Side-chain replacements in a minibinder against an archaeal SWIM-type domain protein

The target was a SWIM-type domain-containing protein from a Thermoprotei archaeon. Its site combined hydrophobic strand residues with aliphatic, aromatic and charged side chains from nearby helices and loops.

The target sequence, possibly one domain of the protein, was: MNYRNVEKYVTSVSSEIPERALEAVREKRVLLLVSESSKRSMYVFKSRDRDYLIIPGILCTCKDYEFNVVFRKNKLACYHLIAAELAIRRGGVRIIRISDEELDSILYEVIYDGFSKTLRRIVASRKSK

The starting binder, 68 residues in three helices, was: DSIIDALRDIASQSDSFIIEILELIIEKMEERYKDMDDEDVEENFKEWEKEFQEVMKELKKKKKKRKK

Predicted structure:
């Protein structure tokens, strides 16, 4: 099976869903970042020290996906992709509205640095209310 | 902060942004693994890239239909 079967995997093998994926959904680590001014949005999986770009059912920028799903084909999906599918299907996506500049900064930081300081600032500012 | 507004944004999400993101990621991976000697890894990457090009082609068709 290839990476494009993540959606089918989640729907057909629910009893084998990794605990890490379930926990990630409960902890609201699957984010949908939305810029209304440009009509752009993207999913980000937020961990403690790393952030990953998610295209649901398709791709994650984590090393597990890159090496084990794509290069070695010894896995169907990383747990981040599974968590994203669960959050979308069952509820649990955290939606955060951001500016275009913030979206561009986060995109670059996640892809090239694997960690977004911009995202950390935004999440911290929204938590205090 | 309505979830309904966010779902509308997801439904109206520009396929061109997703395509842009995919192209950026593929370009980065191609550059990172340009000189690898492992034939099996290279073959697997090329298959993955081919599948992603088909996904991008389907997204471009979908964008065309959604316009009208």

All complexes were modelled, and the binding outcomes drawn from them were predictions rather than measurements. Each variant was made from, and compared with, the best design so far, called the reference. Replacements always refer to the binder.

The first variant, M29R, was predicted to be neutral. In helix 2, methionine had rested against target E66 and F71. Arginine formed a salt bridge with E66 but left F71 as the binder shifted, so the gain and loss may have cancelled.

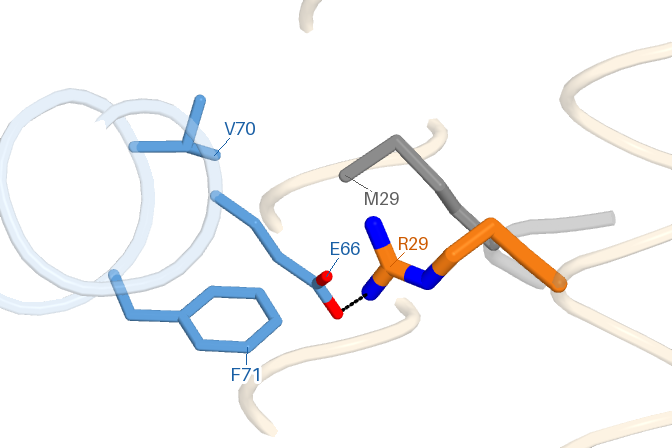
M29R beside target E66, V70 and F71, with the old side chain gray, the new one orange and target residues blue. Here and below, any dashes link polar atoms that lie close in one sampled model; the text counts only contacts that most of the models share.

D5Q, in helix 1, scored level with the reference. Neither side chain made lasting contact with the target, and a new contact between binder L7 and target I95 brought no evident advantage.

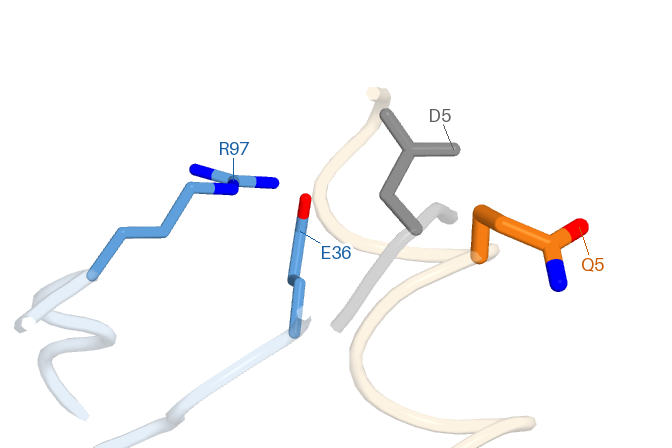
D5Q with target E36 and R97.

Combining D5F with W48F had a neutral predicted effect. Position 5 stayed out of contact. In helix 3, phenylalanine preserved the tryptophan's contact with target V70 but, lacking the indole NH, lost its hydrogen bond to target Y65.

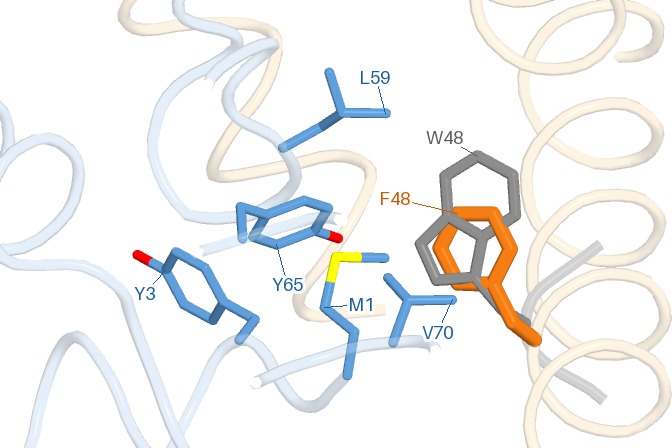
W48F among target M1, Y3, L59, Y65 and V70.

Q13R came out even in the prediction. This loop glutamine had only grazed target K39 and S41, and arginine found no stable partner, suggesting that little was at stake in the exchange.

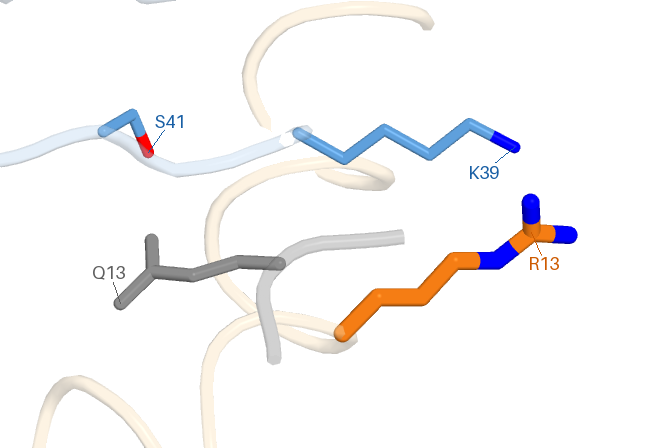
Q13R with target K39 and S41.

F45Y scored about the same as the reference. The helix 3 phenylalanine had leaned on target F71, which the more polar tyrosine only brushed, a loosening that was apparently tolerated.

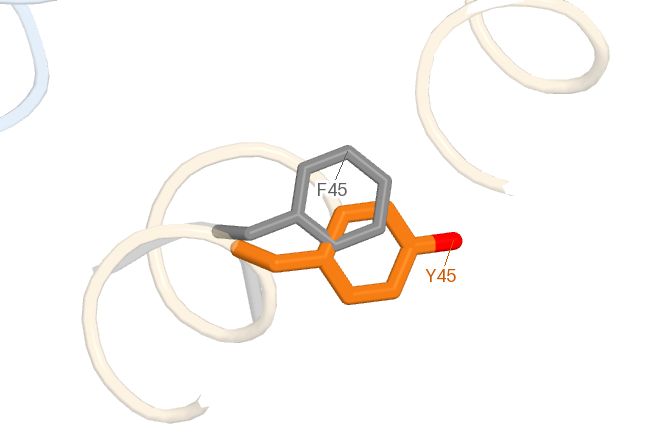
F45Y, with the old binder superimposed on the new pose.

W48F with E58I was predicted to be neutral. In a shifted pose, binder F48 met target V70 and F71, and the new isoleucine reached target Y3. These nonpolar gains may have been offset by losing the hydrogen bond to target Y65 and the contact of binder F45 with target F71.

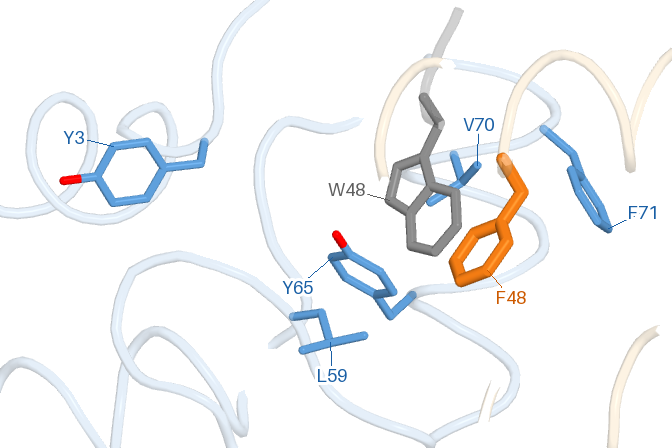
W48F surrounded by target Y3, L59, Y65, V70 and F71.

L22N with K28E scored below the reference. In helix 2, leucine had covered target I55, while lysine had lain along target I111 and Y112 and hydrogen-bonded to the I111 backbone. Asparagine and glutamate plausibly suited these nonpolar surfaces poorly, but the variant could not be placed reliably, and neither replacement was tested alone.

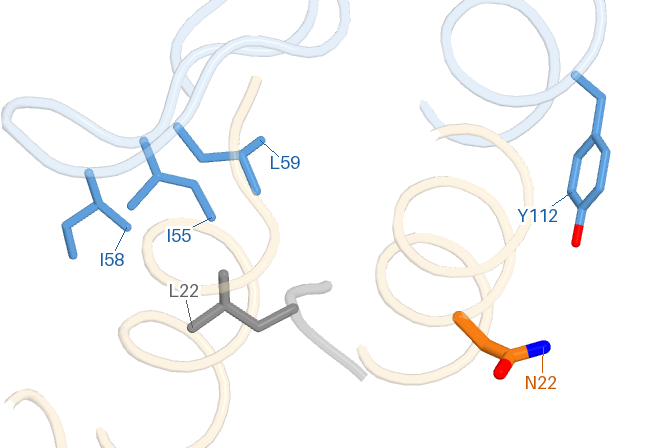
L22N, overlaid on the earlier design's pose, with target I55, I58, L59 and Y112.

D5F with Q13N scored far above the reference, and both replacements were carried forward. Their own contacts did not explain this: binder F5 had no steady partner, and N13 only skimmed target K39. The binder did shift, bringing its M29, R32 and M36 against target V70, E66 and F67, respectively, while its Y33 left E66. This reseating of helix 2 may have supplied the gain, which could not be assigned to either replacement.

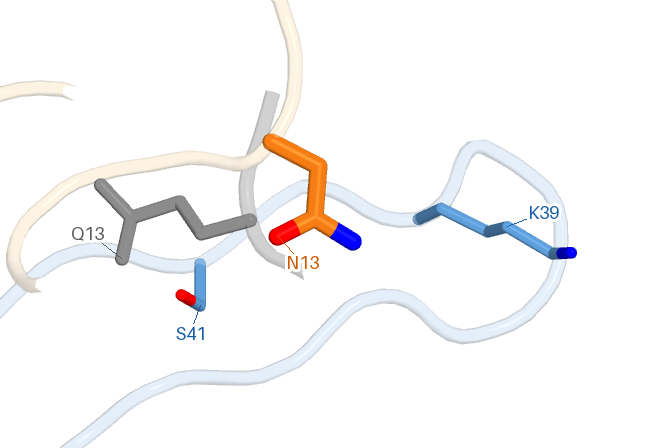
Q13N with target K39 and S41.

The predicted effect of F52M was strongly positive, and this variant became the reference. Both side chains contacted target I58 from helix 3. Flexible methionine may have fitted that branched residue better than a rigid ring, although the unchanged contacts offered no explanation themselves.

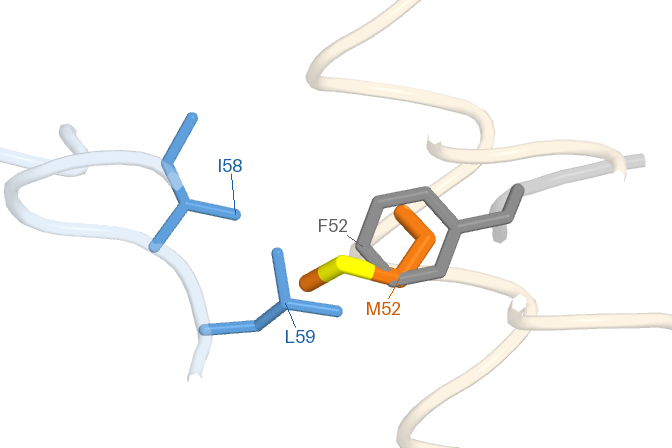
F52M beside target I58 and L59.

I10A with I25H came out level in the prediction. Binder I10 had lacked a steady partner, and alanine merely grazed target K39. In a shifted pose, histidine kept the contacts of binder I25 with target L59 and T61 and added I111, suggesting room for a moderately polar ring.

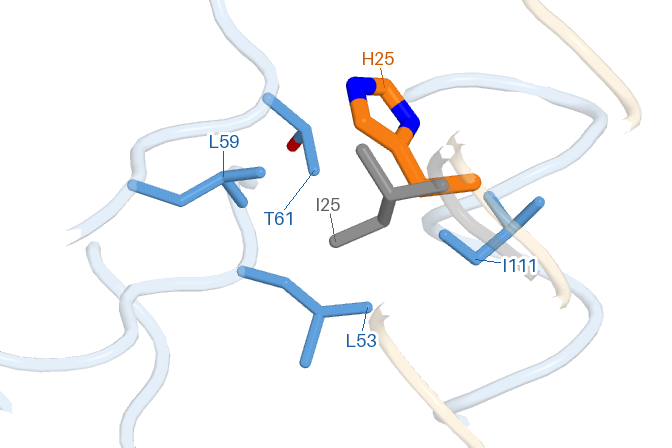
I25H among target L53, L59, T61 and I111.

I4Y with I18Q was predicted to be neutral. Tyrosine lost the helix 1 contacts with target E7 and R89. In helix 2, glutamine exchanged nonpolar contact with target I55 for a hydrogen bond to the backbone of target S41, perhaps an even trade.

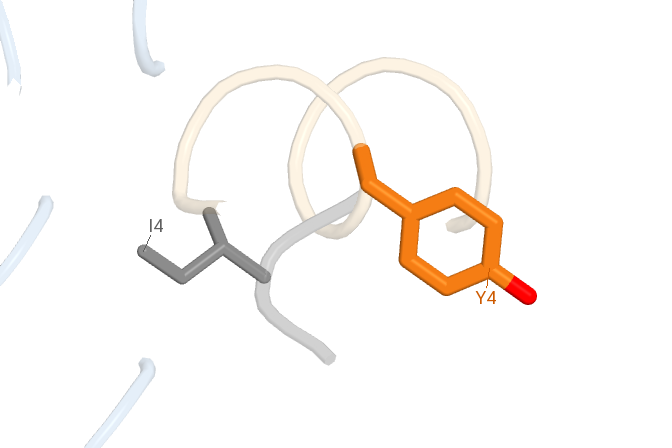
I4Y, with the old binder superimposed on the new pose.

M29R with E47A came out far behind in the prediction. Methionine had by then been nestled against target E66, V70 and F71. Arginine left the latter two, lying against target Y65 and E66 and hydrogen-bonding to the C60 backbone. Alanine removed the salt bridge from helix 3 to target K73, so either loss could have contributed.

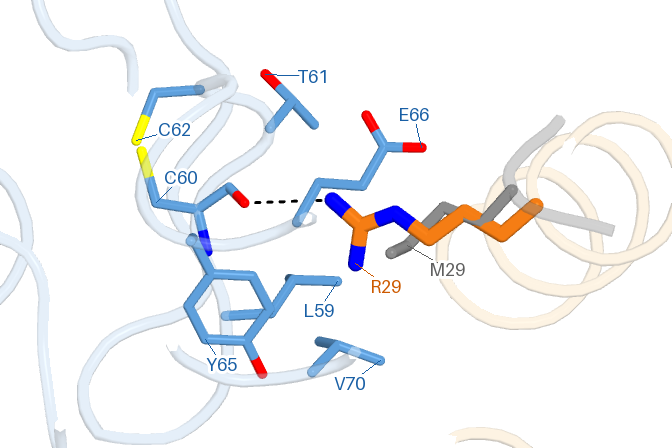
M29R with target L59, C60, T61, C62, Y65, E66 and V70.

Paired with E54D, M29R scored far below the reference. Arginine formed a salt bridge with target E66 but again abandoned V70 and F71, while binder position 54 had no lasting contact before or after. Since M29R had been neutral in the starting design, the methionine may have mattered more once helix 2 was reseated, although a cost from E54D could not be excluded.

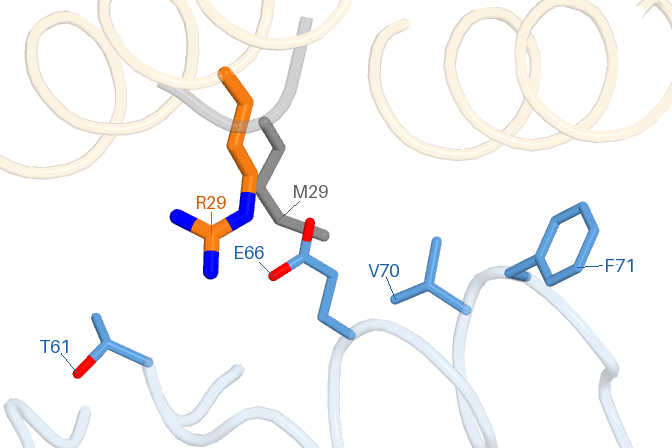
M29R with target T61, E66, V70 and F71.

L24F with N44S was predicted to be deleterious. Phenylalanine kept the contact with target I111 and added Y112, while serine retained the hydrogen bond to the target F71 backbone but no longer reached K73. Binder I25, R32 and M36 also lost contacts with target T61, F71 and F67, respectively, so the pair may have disturbed the fit of helix 2.

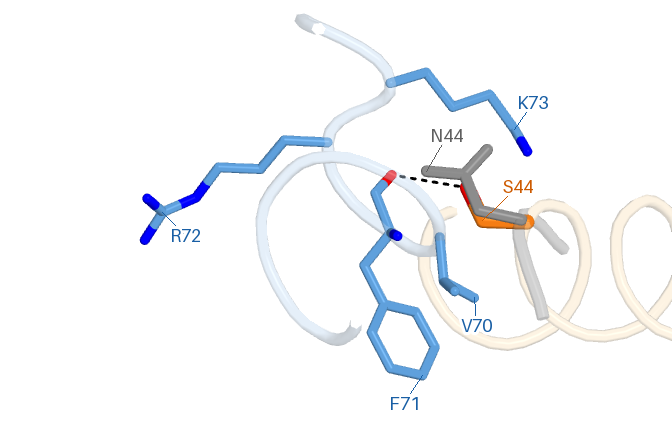
N44S beside target V70, F71, R72 and K73.

For F45M with E54K, the predicted effect was strongly negative. Methionine lost the aromatic contact with target F71, and binder position 54 remained unengaged. As the pose shifted, binder L22 and I25 both left target L59. The missing ring was a plausible cause, though inseparable from the charge reversal.

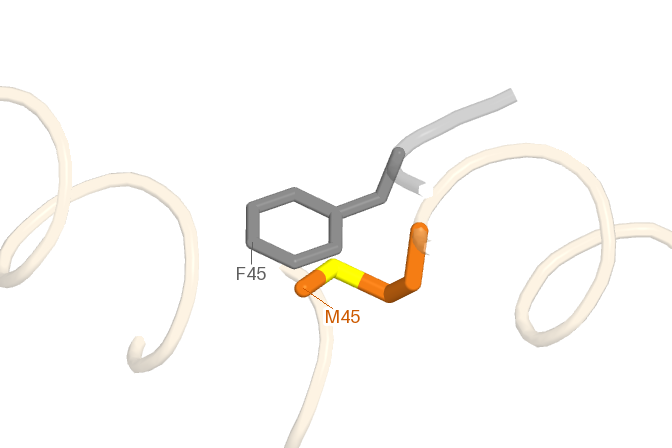
F45M, with the old binder superimposed on the new pose.

E51M with E54K scored far below the reference. Binder E51 had lightly touched target Y3 and R4, whereas methionine settled against target Y65 in a shifted pose, and binder R32 left target F71. These contacts hardly explained so large a drop. Lysine 54 had no steady partner, but two fewer acidic residues and an added positive charge may have been unfavorable near the target's basic side chains.

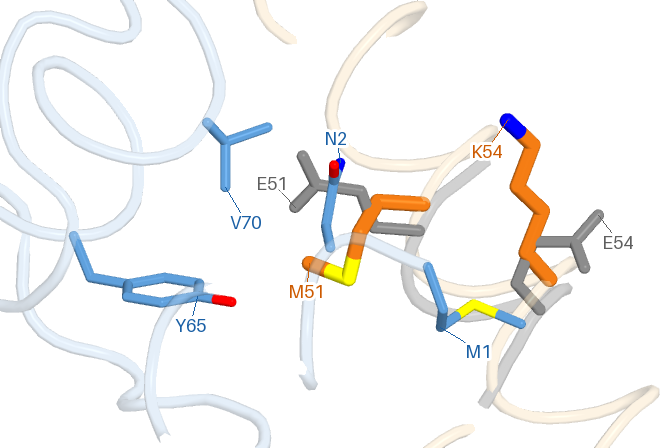
E51M and E54K with target M1, N2, Y65 and V70, the old binder overlaid on the new pose.

E47R with E51D was predicted to be neutral. Arginine gave up the salt bridge to target K73, and aspartate lost the light contact with target Y3 and R4. Both interactions appeared dispensable, although new contacts from binder L7 to target I95 and from binder S14 to the target K39 backbone may have compensated.

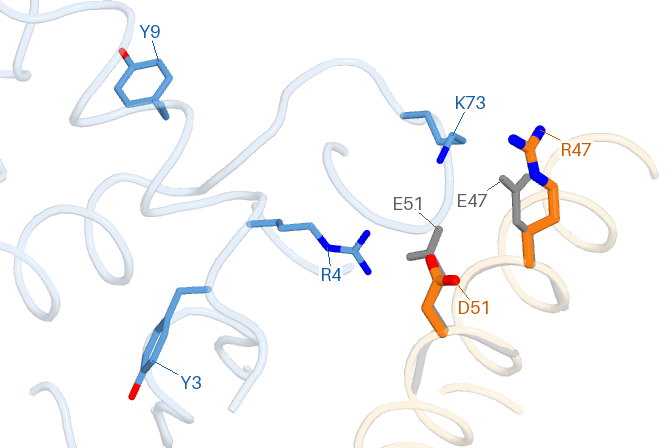
E47R and E51D with target Y3, R4, Y9 and K73.

The best design carried D5F, Q13N and F52M and scored far above the start, with a confidently predicted interface. Its sequence was: DSIIFALRDIASNSDSFIIEILELIIEKMEERYKDMDDEDVEENFKEWEKEMQEVMKELKKKKKKRKK

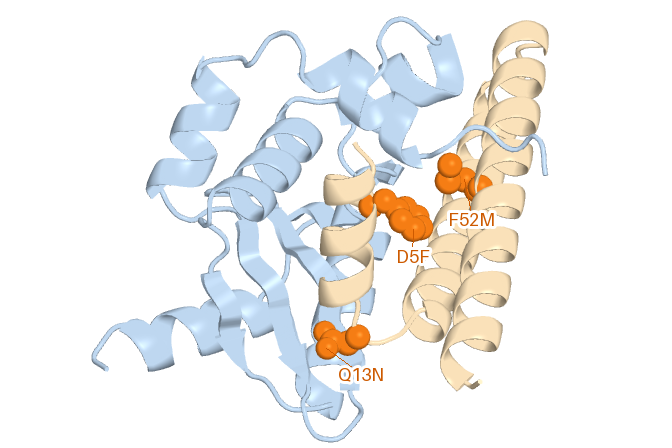
The final complex, with the target pale blue, the binder pale orange and side chains differing from the start as orange spheres.

Overall, the predictions favored a largely hydrophobic interface carried by helices 2 and 3. Binder F17, I18, I21, L22, L24 and I25 covered the target's strands and its L103, L107 and I111, although F17 and I21 were never varied. Binder M29, Y33, M36, V41 and F45 gathered around target F71, supported by a salt bridge from binder R32 to target E66 and a hydrogen bond from binder N44 to the F71 backbone.

On the binder, the predictions favored methionine at 52, the F5 and N13 pair and, less certainly, methionine at 29 and an aromatic ring at 45. They tolerated glutamine at 18, histidine at 25, arginine at 47 and phenylalanine at 48. They disfavored making 22 polar while making 28 acidic, enlarging 24 while shortening 44, and placing arginine at 29 in the improved design. Every variant that replaced E54 also fell far behind, always alongside another change, so the predictions favored keeping that glutamate despite its lack of a steady target contact.